Side-chain choices in a minibinder against an anti-sigma factor antagonist

The target is the anti-sigma factor antagonist from Thermomonospora.

Target sequence: MLMRHENLSEVVVEDIVVDMVVVDSEHYAVVLLCGEIDSYTGPGLRSRLLELAEGAGRPLVLDMSGVSFCDGSALRMLTAIRRQCAERGVALAIVGLRPFLTNLFQAFGVHEHIPLCTALDEALWRLLPPSDDDVHAWLEARDQAG

Starting binder: MSVKEIIEEVKEELRKEGVSEETVNEFEEIVLEMIANGVSDAEIIRYMWLLEMIITDRNRYANQ

Predicted starting complex, target first:
Amino acid sequence: MLMRHENLSEVVVEDIVVDMVVVDSEHYAVVLLCGEIDSYTGPGLRSRLLELAEGAGRPLVLDMSGVSFCDGSALRMLTAIRRQCAERGVALAIVGLRPFLTNLFQAFGVHEHIPLCTALDEALWRLLPPSDDDVHAWLEARDQAG
Amino acid sequence: MSVKEIIEEVKEELRKEGVSEETVNEFEEIVLEMIANGVSDAEIIRYMWLLEMIITDRNRYANQ
Repeated sequence: MLMRHENLSEVVVEDIVVDMVVVDSEHYAVVLLCGEIDSYTGPGLRSRLLELAEGAGRPLVLDMSGVSFCDGSALRMLTAIRRQCAERGVALAIVGLRPFLTNLFQAFGVHEHIPLCTALDEALWRLLPPSDDDVHAWLEARDQAG
Repeated sequence: MSVKEIIEEVKEELRKEGVSEETVNEFEEIVLEMIANGVSDAEIIRYMWLLEMIITDRNRYANQ
């Protein structure tokens, strides 16, 4: 059974380009978003993110470091994604917001429902509690290699 | 296996994957800072697991 491991995709909308790249890992998925998120680009991006959230089964991280602009459409998109992730038991976080977007998201209360983290390691530390078995197996691999 | 020994093992694995020496050094600096700040060994080991996973994933993505 194939997951969406193939996996990298790019959505280009005419005069306003938003790129969406999925970096899929065994333990999490990162969606890199670049460009402007507004009424022209938001619906397509929402559809792609909802598909990812439905099938994920592991934490989803939105890397918005390449996002230069967000309007009300972006906020509505994030609300929809958060709701679907919650319904599916998918942990969700945002990383890499430029300062002016951090201020905007905080003013509209996004941070109350979606963690806003500086970087991927911070987000995964919060979202991805490795089991003792996972860490133990990792340590065993070190012992055998050495 | 001590935290210091795990650091060296992870650095070797990262180099085998083709990770730059700059990134390998950054990994070590982060972990040494955690040690200096009194973070427990268990938390440090878990964070090294996380860091190796992130670095390896980024390196593989960049080479596609």

Every structure and outcome here comes from computer prediction, and none is measured in an experiment.

Problem 1. The first trial makes E13F and E52Q. Binder Glu13 grazes target Arg142 and Ala145, while binder Glu52 packs against and hydrogen-bonds to target Trp138 and forms a salt bridge with Arg142. Is the variant predicted to bind less or more avidly than the start?

Solution. Less avidly, by prediction, so both edits are dropped. No reliable bound structure emerges, leaving no contacts to show which edit is responsible.

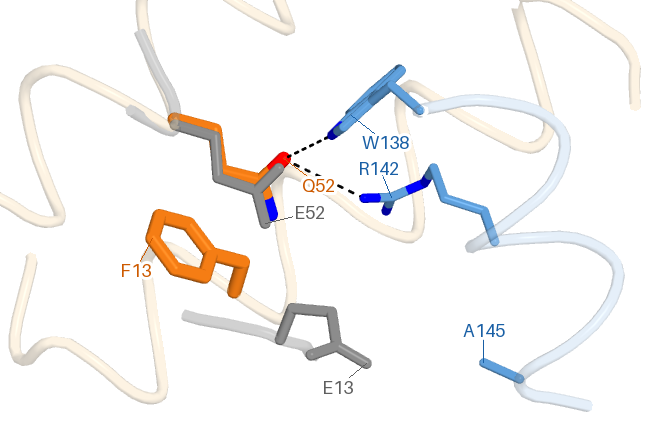
E52Q and E13F near target Trp138, Arg142 and Ala145, with old side chains gray, new ones orange and target residues blue. In every panel, a dashed line is a polar contact in that particular model; the text counts only contacts that most of the models share.

Problem 2. E9S replaces binder Glu9, which brushes target Arg142 and Gly146, and E52D shortens the acid facing target Trp138 and Arg142. Is predicted binding enhanced?

Solution. Yes, greatly, and both edits are kept. Binder Asp52 retains the glutamate's interactions, Ser9 brushes target Arg142, and binder Val10 now packs against that arginine. Shorter side chains may let it settle closer, though neither edit can be credited alone.

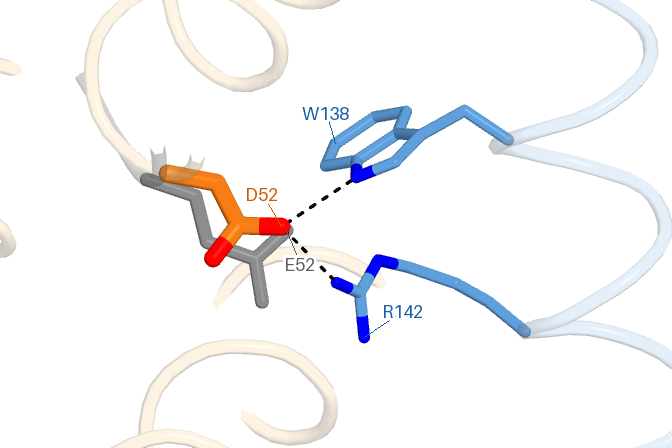
E52D beside target Trp138 and Arg142.

Problem 3. Binder Asp52 hydrogen-bonds to target Trp138 and pairs with Arg142. Does D52H damage the modelled interface?

Solution. No, predicted binding holds about level, and Asp52 stays. Histidine keeps the hydrogen bond and packing with target Trp138, while Arg142 loses its salt bridge and its contact with binder Val10. The charge pair therefore seems dispensable here.

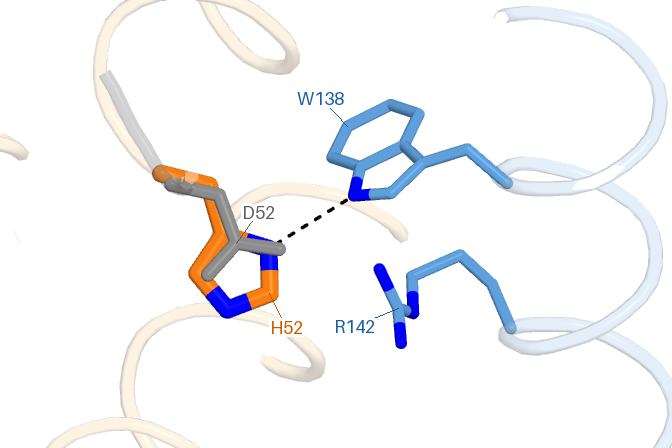
D52H beside target Trp138 and Arg142.

Problem 4. Binder Leu51, in the third helix, rests against target Asp121. Is the L51I variant expected to bind less or more avidly than the best design so far?

Solution. It is expected to bind less avidly, so Leu51 stays. Isoleucine still meets target Asp121, while target Arg142 trades packing with binder Val10 for a backbone hydrogen bond with Ser9. These shifts offer no clear explanation, but isoleucine branches near the backbone and may suit the helix less well.

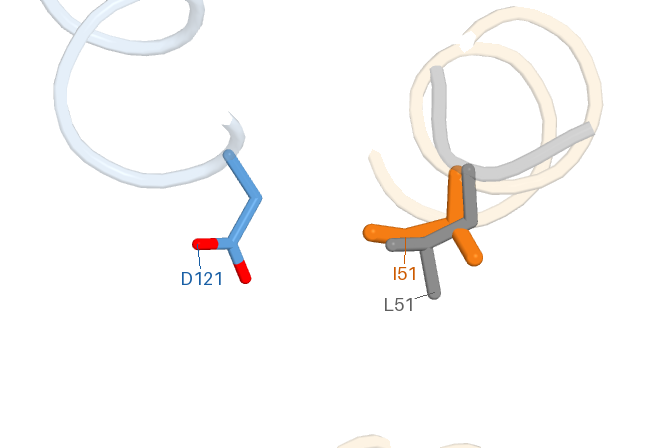
L51I beside target Asp121.

Problem 5. Binder Arg58, late in the third helix, only skims target Leu120. Does R58L enhance predicted binding?

Solution. Yes, and the edit is carried forward. Leucine packs against target Leu8 and Val23, and binder Arg46 gains contact with target Val135. A nonpolar side chain probably suits the leucine and valine patch better than a long, charged one.

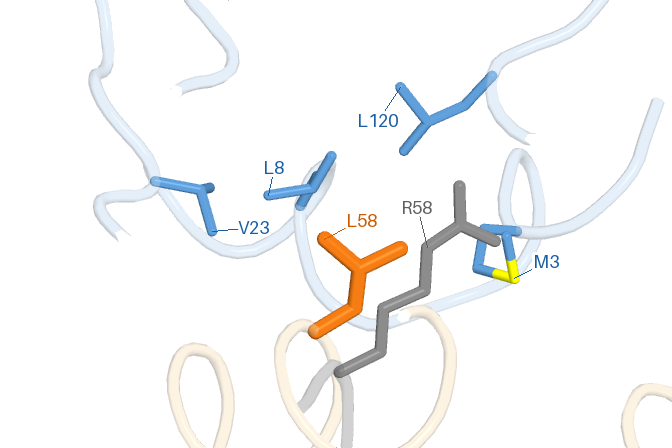
R58L among target Met3, Leu8, Val23 and Leu120.

Problem 6. Binder Ile6 lies against target Trp138 and Leu139, and binder Ile54 against target Met3, Leu120, Asp121 and Leu124. Do I6V and I54A together damage the interface?

Solution. Yes, predicted binding suffers badly, and neither is kept. Val6 retains both partners, whereas Ala54 reaches only target Leu120, and binder Asp57 stops packing against target Tyr28. Lost nonpolar contact at position 54 is the likelier cause, although the edits are not tested separately.

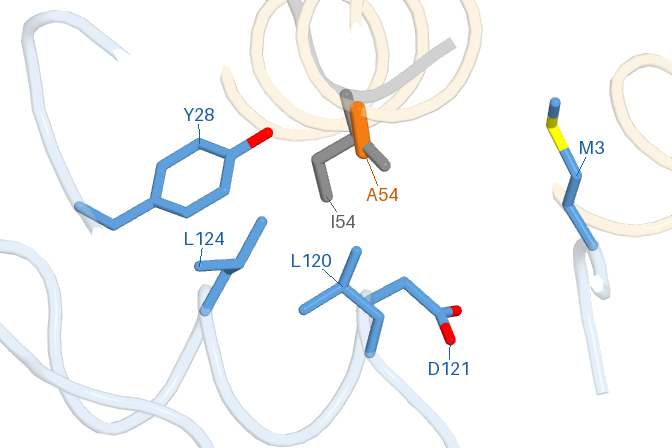
I54A among target Met3, Tyr28, Leu120, Asp121 and Leu124.

Problem 7. V10W enlarges binder Val10, which touches target Trp138 and Arg142, and I54Y replaces the isoleucine against target Met3, Leu120, Asp121 and Leu124. Is the variant predicted to bind less or more avidly?

Solution. Far less avidly, by prediction, and the best design so far stands. The binder cannot be placed with confidence. Either aromatic ring might crowd a site that fits a smaller side chain.

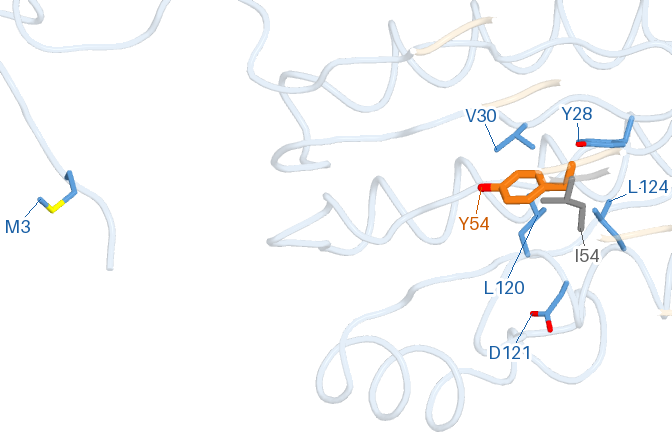
I54Y with target Tyr28, Leu120, Asp121 and Leu124 among the residues drawn.

Problem 8. This trial pairs T23I with Y47M. Binder Thr23, in the second helix, hydrogen-bonds to target Glu6. Binder Tyr47 hydrogen-bonds to target Asp121 and packs against it and Trp125. Is binding enhanced?

Solution. No, computed binding is diminished, and both edits are dropped. Ile23 touches target Leu2 instead, Met47 keeps only target Trp125, and binder Arg46 loses target Val135. Each edit removes a hydroxyl and its hydrogen bond, so either could contribute.

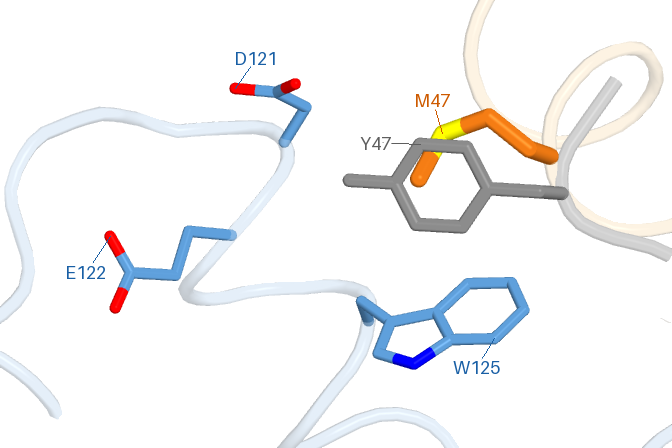
Y47M beside target Asp121, Glu122 and Trp125.

Problem 9. Binder Trp49 lies against target Asp134, Val135 and Trp138, while binder Asn59 hardly reaches target Asn7. Do W49A and N59H damage the interface?

Solution. No, they are predicted to benefit binding, and both are kept. Ala49 touches only target Trp138, and His59 has no lasting partner. Binder Arg46 gains hydrogen bonds to the backbone of target Pro130 and Ser131, and binder Leu50 reaches that proline. Binder Asp57 loses its hydrogen bond to target Tyr28, and binder Tyr61 its contact with target Val21. Removing the bulky ring may let the target's Pro130 loop approach, but neither edit is tested alone.

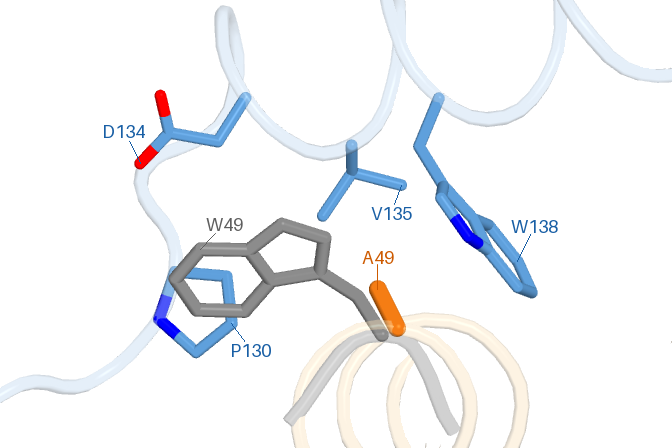
W49A among target Pro130, Asp134, Val135 and Trp138.

Problem 10. Binder Leu50 nestles against target Leu124, Trp125 and Pro130. Is the L50F variant expected to bind less or more avidly than the best design so far?

Solution. It is expected to bind far less avidly, so Leu50 stays. Phenylalanine keeps those partners and adds target Asp121. However, binder Tyr47 and Arg46 lose their hydrogen bonds to target Asp121 and Ser131 respectively, and binder Glu43 leaves target Trp125. The larger ring seems to fit at its neighbors' expense.

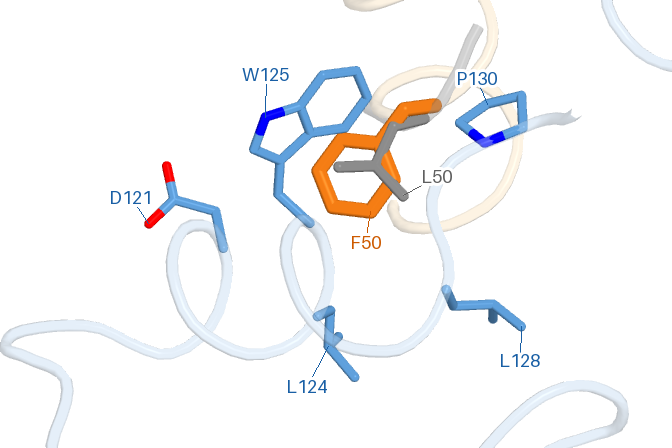
L50F among target Asp121, Leu124, Trp125, Leu128 and Pro130.

Problem 11. Binder Tyr47 spans target Asp121 and Trp125, hydrogen-bonding to the former. Does Y47D enhance binding?

Solution. No, predicted binding is greatly diminished, and the edit is dropped. The model finds no dependable arrangement for the complex. Aspartate removes the ring and would put a negative charge near target Asp121, both plausible costs.

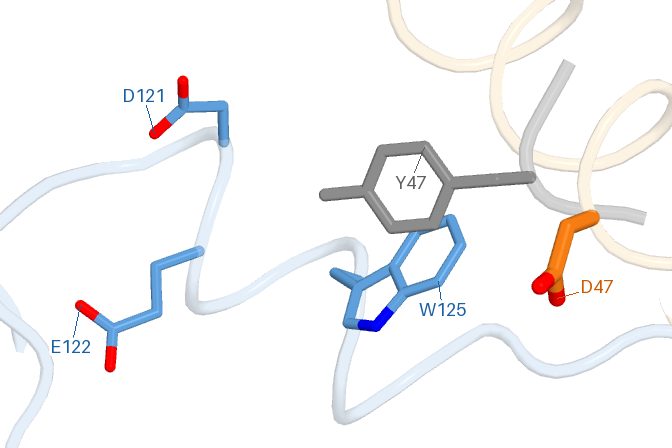
Y47D beside target Asp121, Glu122 and Trp125.

Problem 12. Y47V puts a small nonpolar side chain in place of the same tyrosine, next to target Asp121 and Trp125. Does it damage the interface?

Solution. Yes, computed binding suffers severely, and tyrosine stays. The bound structure is again uncertain. Since valine is uncharged, repulsion alone cannot explain the losses at this position, and tyrosine's reach and hydrogen bond probably matter.

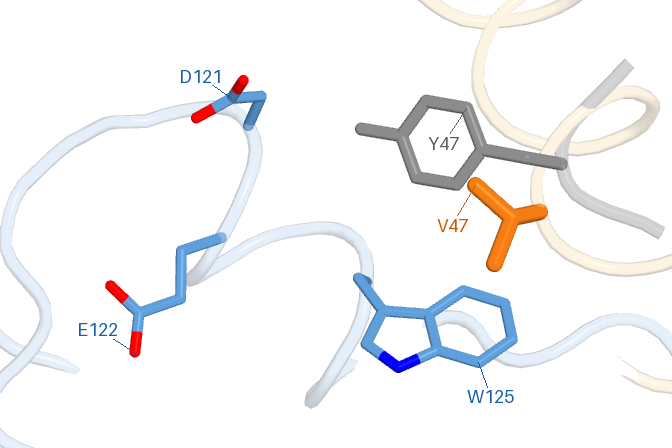
Y47V beside target Asp121, Glu122 and Trp125.

Problem 13. Y47K replaces the tyrosine at target Asp121 and Trp125, and A49F enlarges binder Ala49, which touches target Trp138. Is the variant predicted to bind less or more avidly?

Solution. Far less avidly, by prediction, and neither edit is kept. Lys47 forms a salt bridge with target Asp121 and packs against Trp125, while Phe49 meets target Pro130, Asp134, Val135 and Trp138. Yet binder Arg46, Leu50 and Ile54 lose their respective links to target Ser131, Pro130 and Tyr28. Bulk at position 49 may displace the target loop, or flexible lysine may be a poor substitute for a ring.

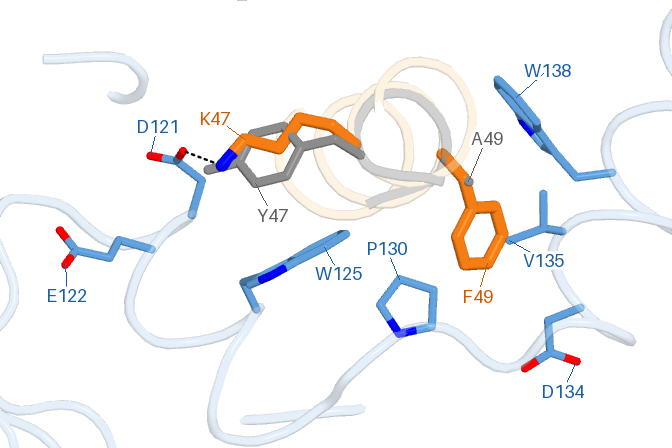
A49F and Y47K with target residues including Asp121, Trp125, Pro130 and Trp138.

Problem 14. Binder Glu43 and Tyr47 both lean on target Trp125, and the tyrosine also bonds to target Asp121. Do E43R and Y47N enhance binding?

Solution. No, modelled binding falls sharply, and both are dropped. There is no trustworthy structure to inspect. The result fits the other replacements of Tyr47, though E43R may contribute.

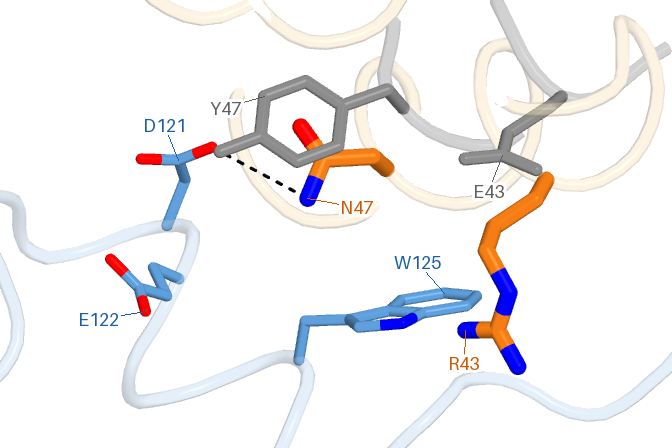
Y47N and E43R near target Asp121, Glu122 and Trp125.

Problem 15. Binder Arg46 packs against target Trp125, Pro130 and Val135, hydrogen-bonds to the loop backbone and forms a salt bridge with Asp132. Binder Ile54 sits against target Leu120, Asp121 and Leu124, with a backbone hydrogen bond to Tyr28. Do R46Y and I54W damage the interface?

Solution. Yes, predicted binding suffers greatly, and neither is kept. The binder's placement is unresolved, so the cause is uncertain. Tyrosine cannot reproduce arginine's charged network, and tryptophan may be too large for position 54.

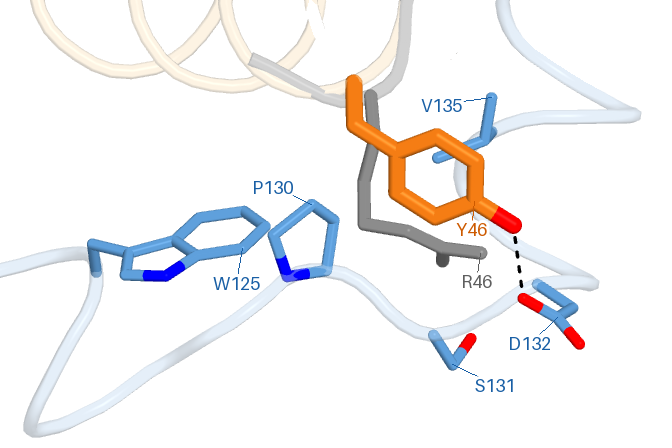
R46Y among target Trp125, Pro130, Ser131, Asp132 and Val135.

Problem 16. Binder Ala49 touches target Trp138, while binder Tyr61 packs against target Val23 and hydrogen-bonds to the backbone of Val22. With A49V and Y61H, is the variant predicted to bind less or more avidly?

Solution. About equally avidly, by prediction, so the best design so far stands. Val49 adds target Pro130 and Val135, while His61 keeps target Val23 without the hydrogen bond. Elsewhere, binder Asp57 regains its bond to target Tyr28, but binder Ile6, Met48 and Met53 lose some packing. Gains and losses may cancel.

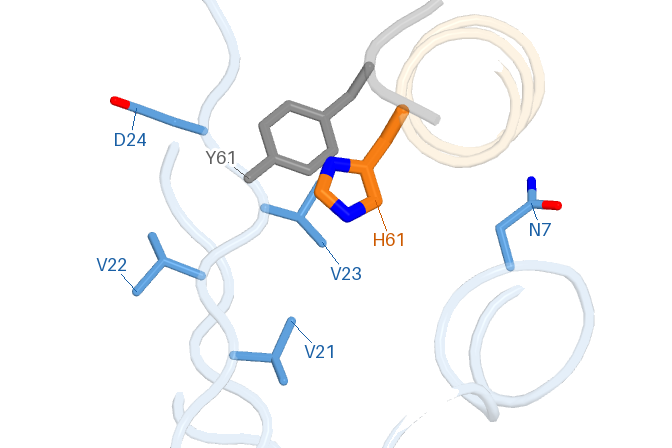
Y61H near target Asn7, Val21, Val22, Val23 and Asp24.

The best design overall comes from trial 9 and carries E9S, W49A, E52D, R58L and N59H. It is predicted to bind far better than the start, with a confidently modelled interface.

Final binder: MSVKEIIESVKEELRKEGVSEETVNEFEEIVLEMIANGVSDAEIIRYMALLDMIITDLHRYANQ

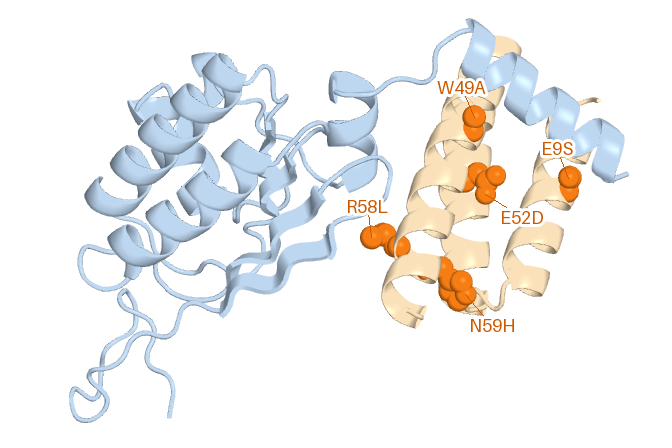
The whole final complex, with the target pale blue, the binder pale orange and side chains that differ from the start as orange spheres.

The predictions favor an interface carried by the binder's third helix. At its center, they favor Tyr47 against target Asp121 and Trp125, and Arg46 along the target loop from Pro130 to Asp132. Medium aliphatic side chains, binder Leu50, Leu51 and Ile54, suit the target surface from Leu120 to Trp125. Binder position 52 accepts aspartate or histidine, each hydrogen-bonding to target Trp138, which binder Ile6 and Val10 also cover. The favored design has small residues at positions 9 and 49, though that evidence comes from paired edits. Leucine is preferred to arginine at 58, even though its contacts are not evident in the final model.

The predictions disfavor replacing binder Tyr47, or placing phenylalanine at 50 or isoleucine at 51. Paired edits also argue, less directly, against alanine or large aromatics at 54 and bulky rings at 49. Added contacts appear to be of little use when they cost the interactions around them.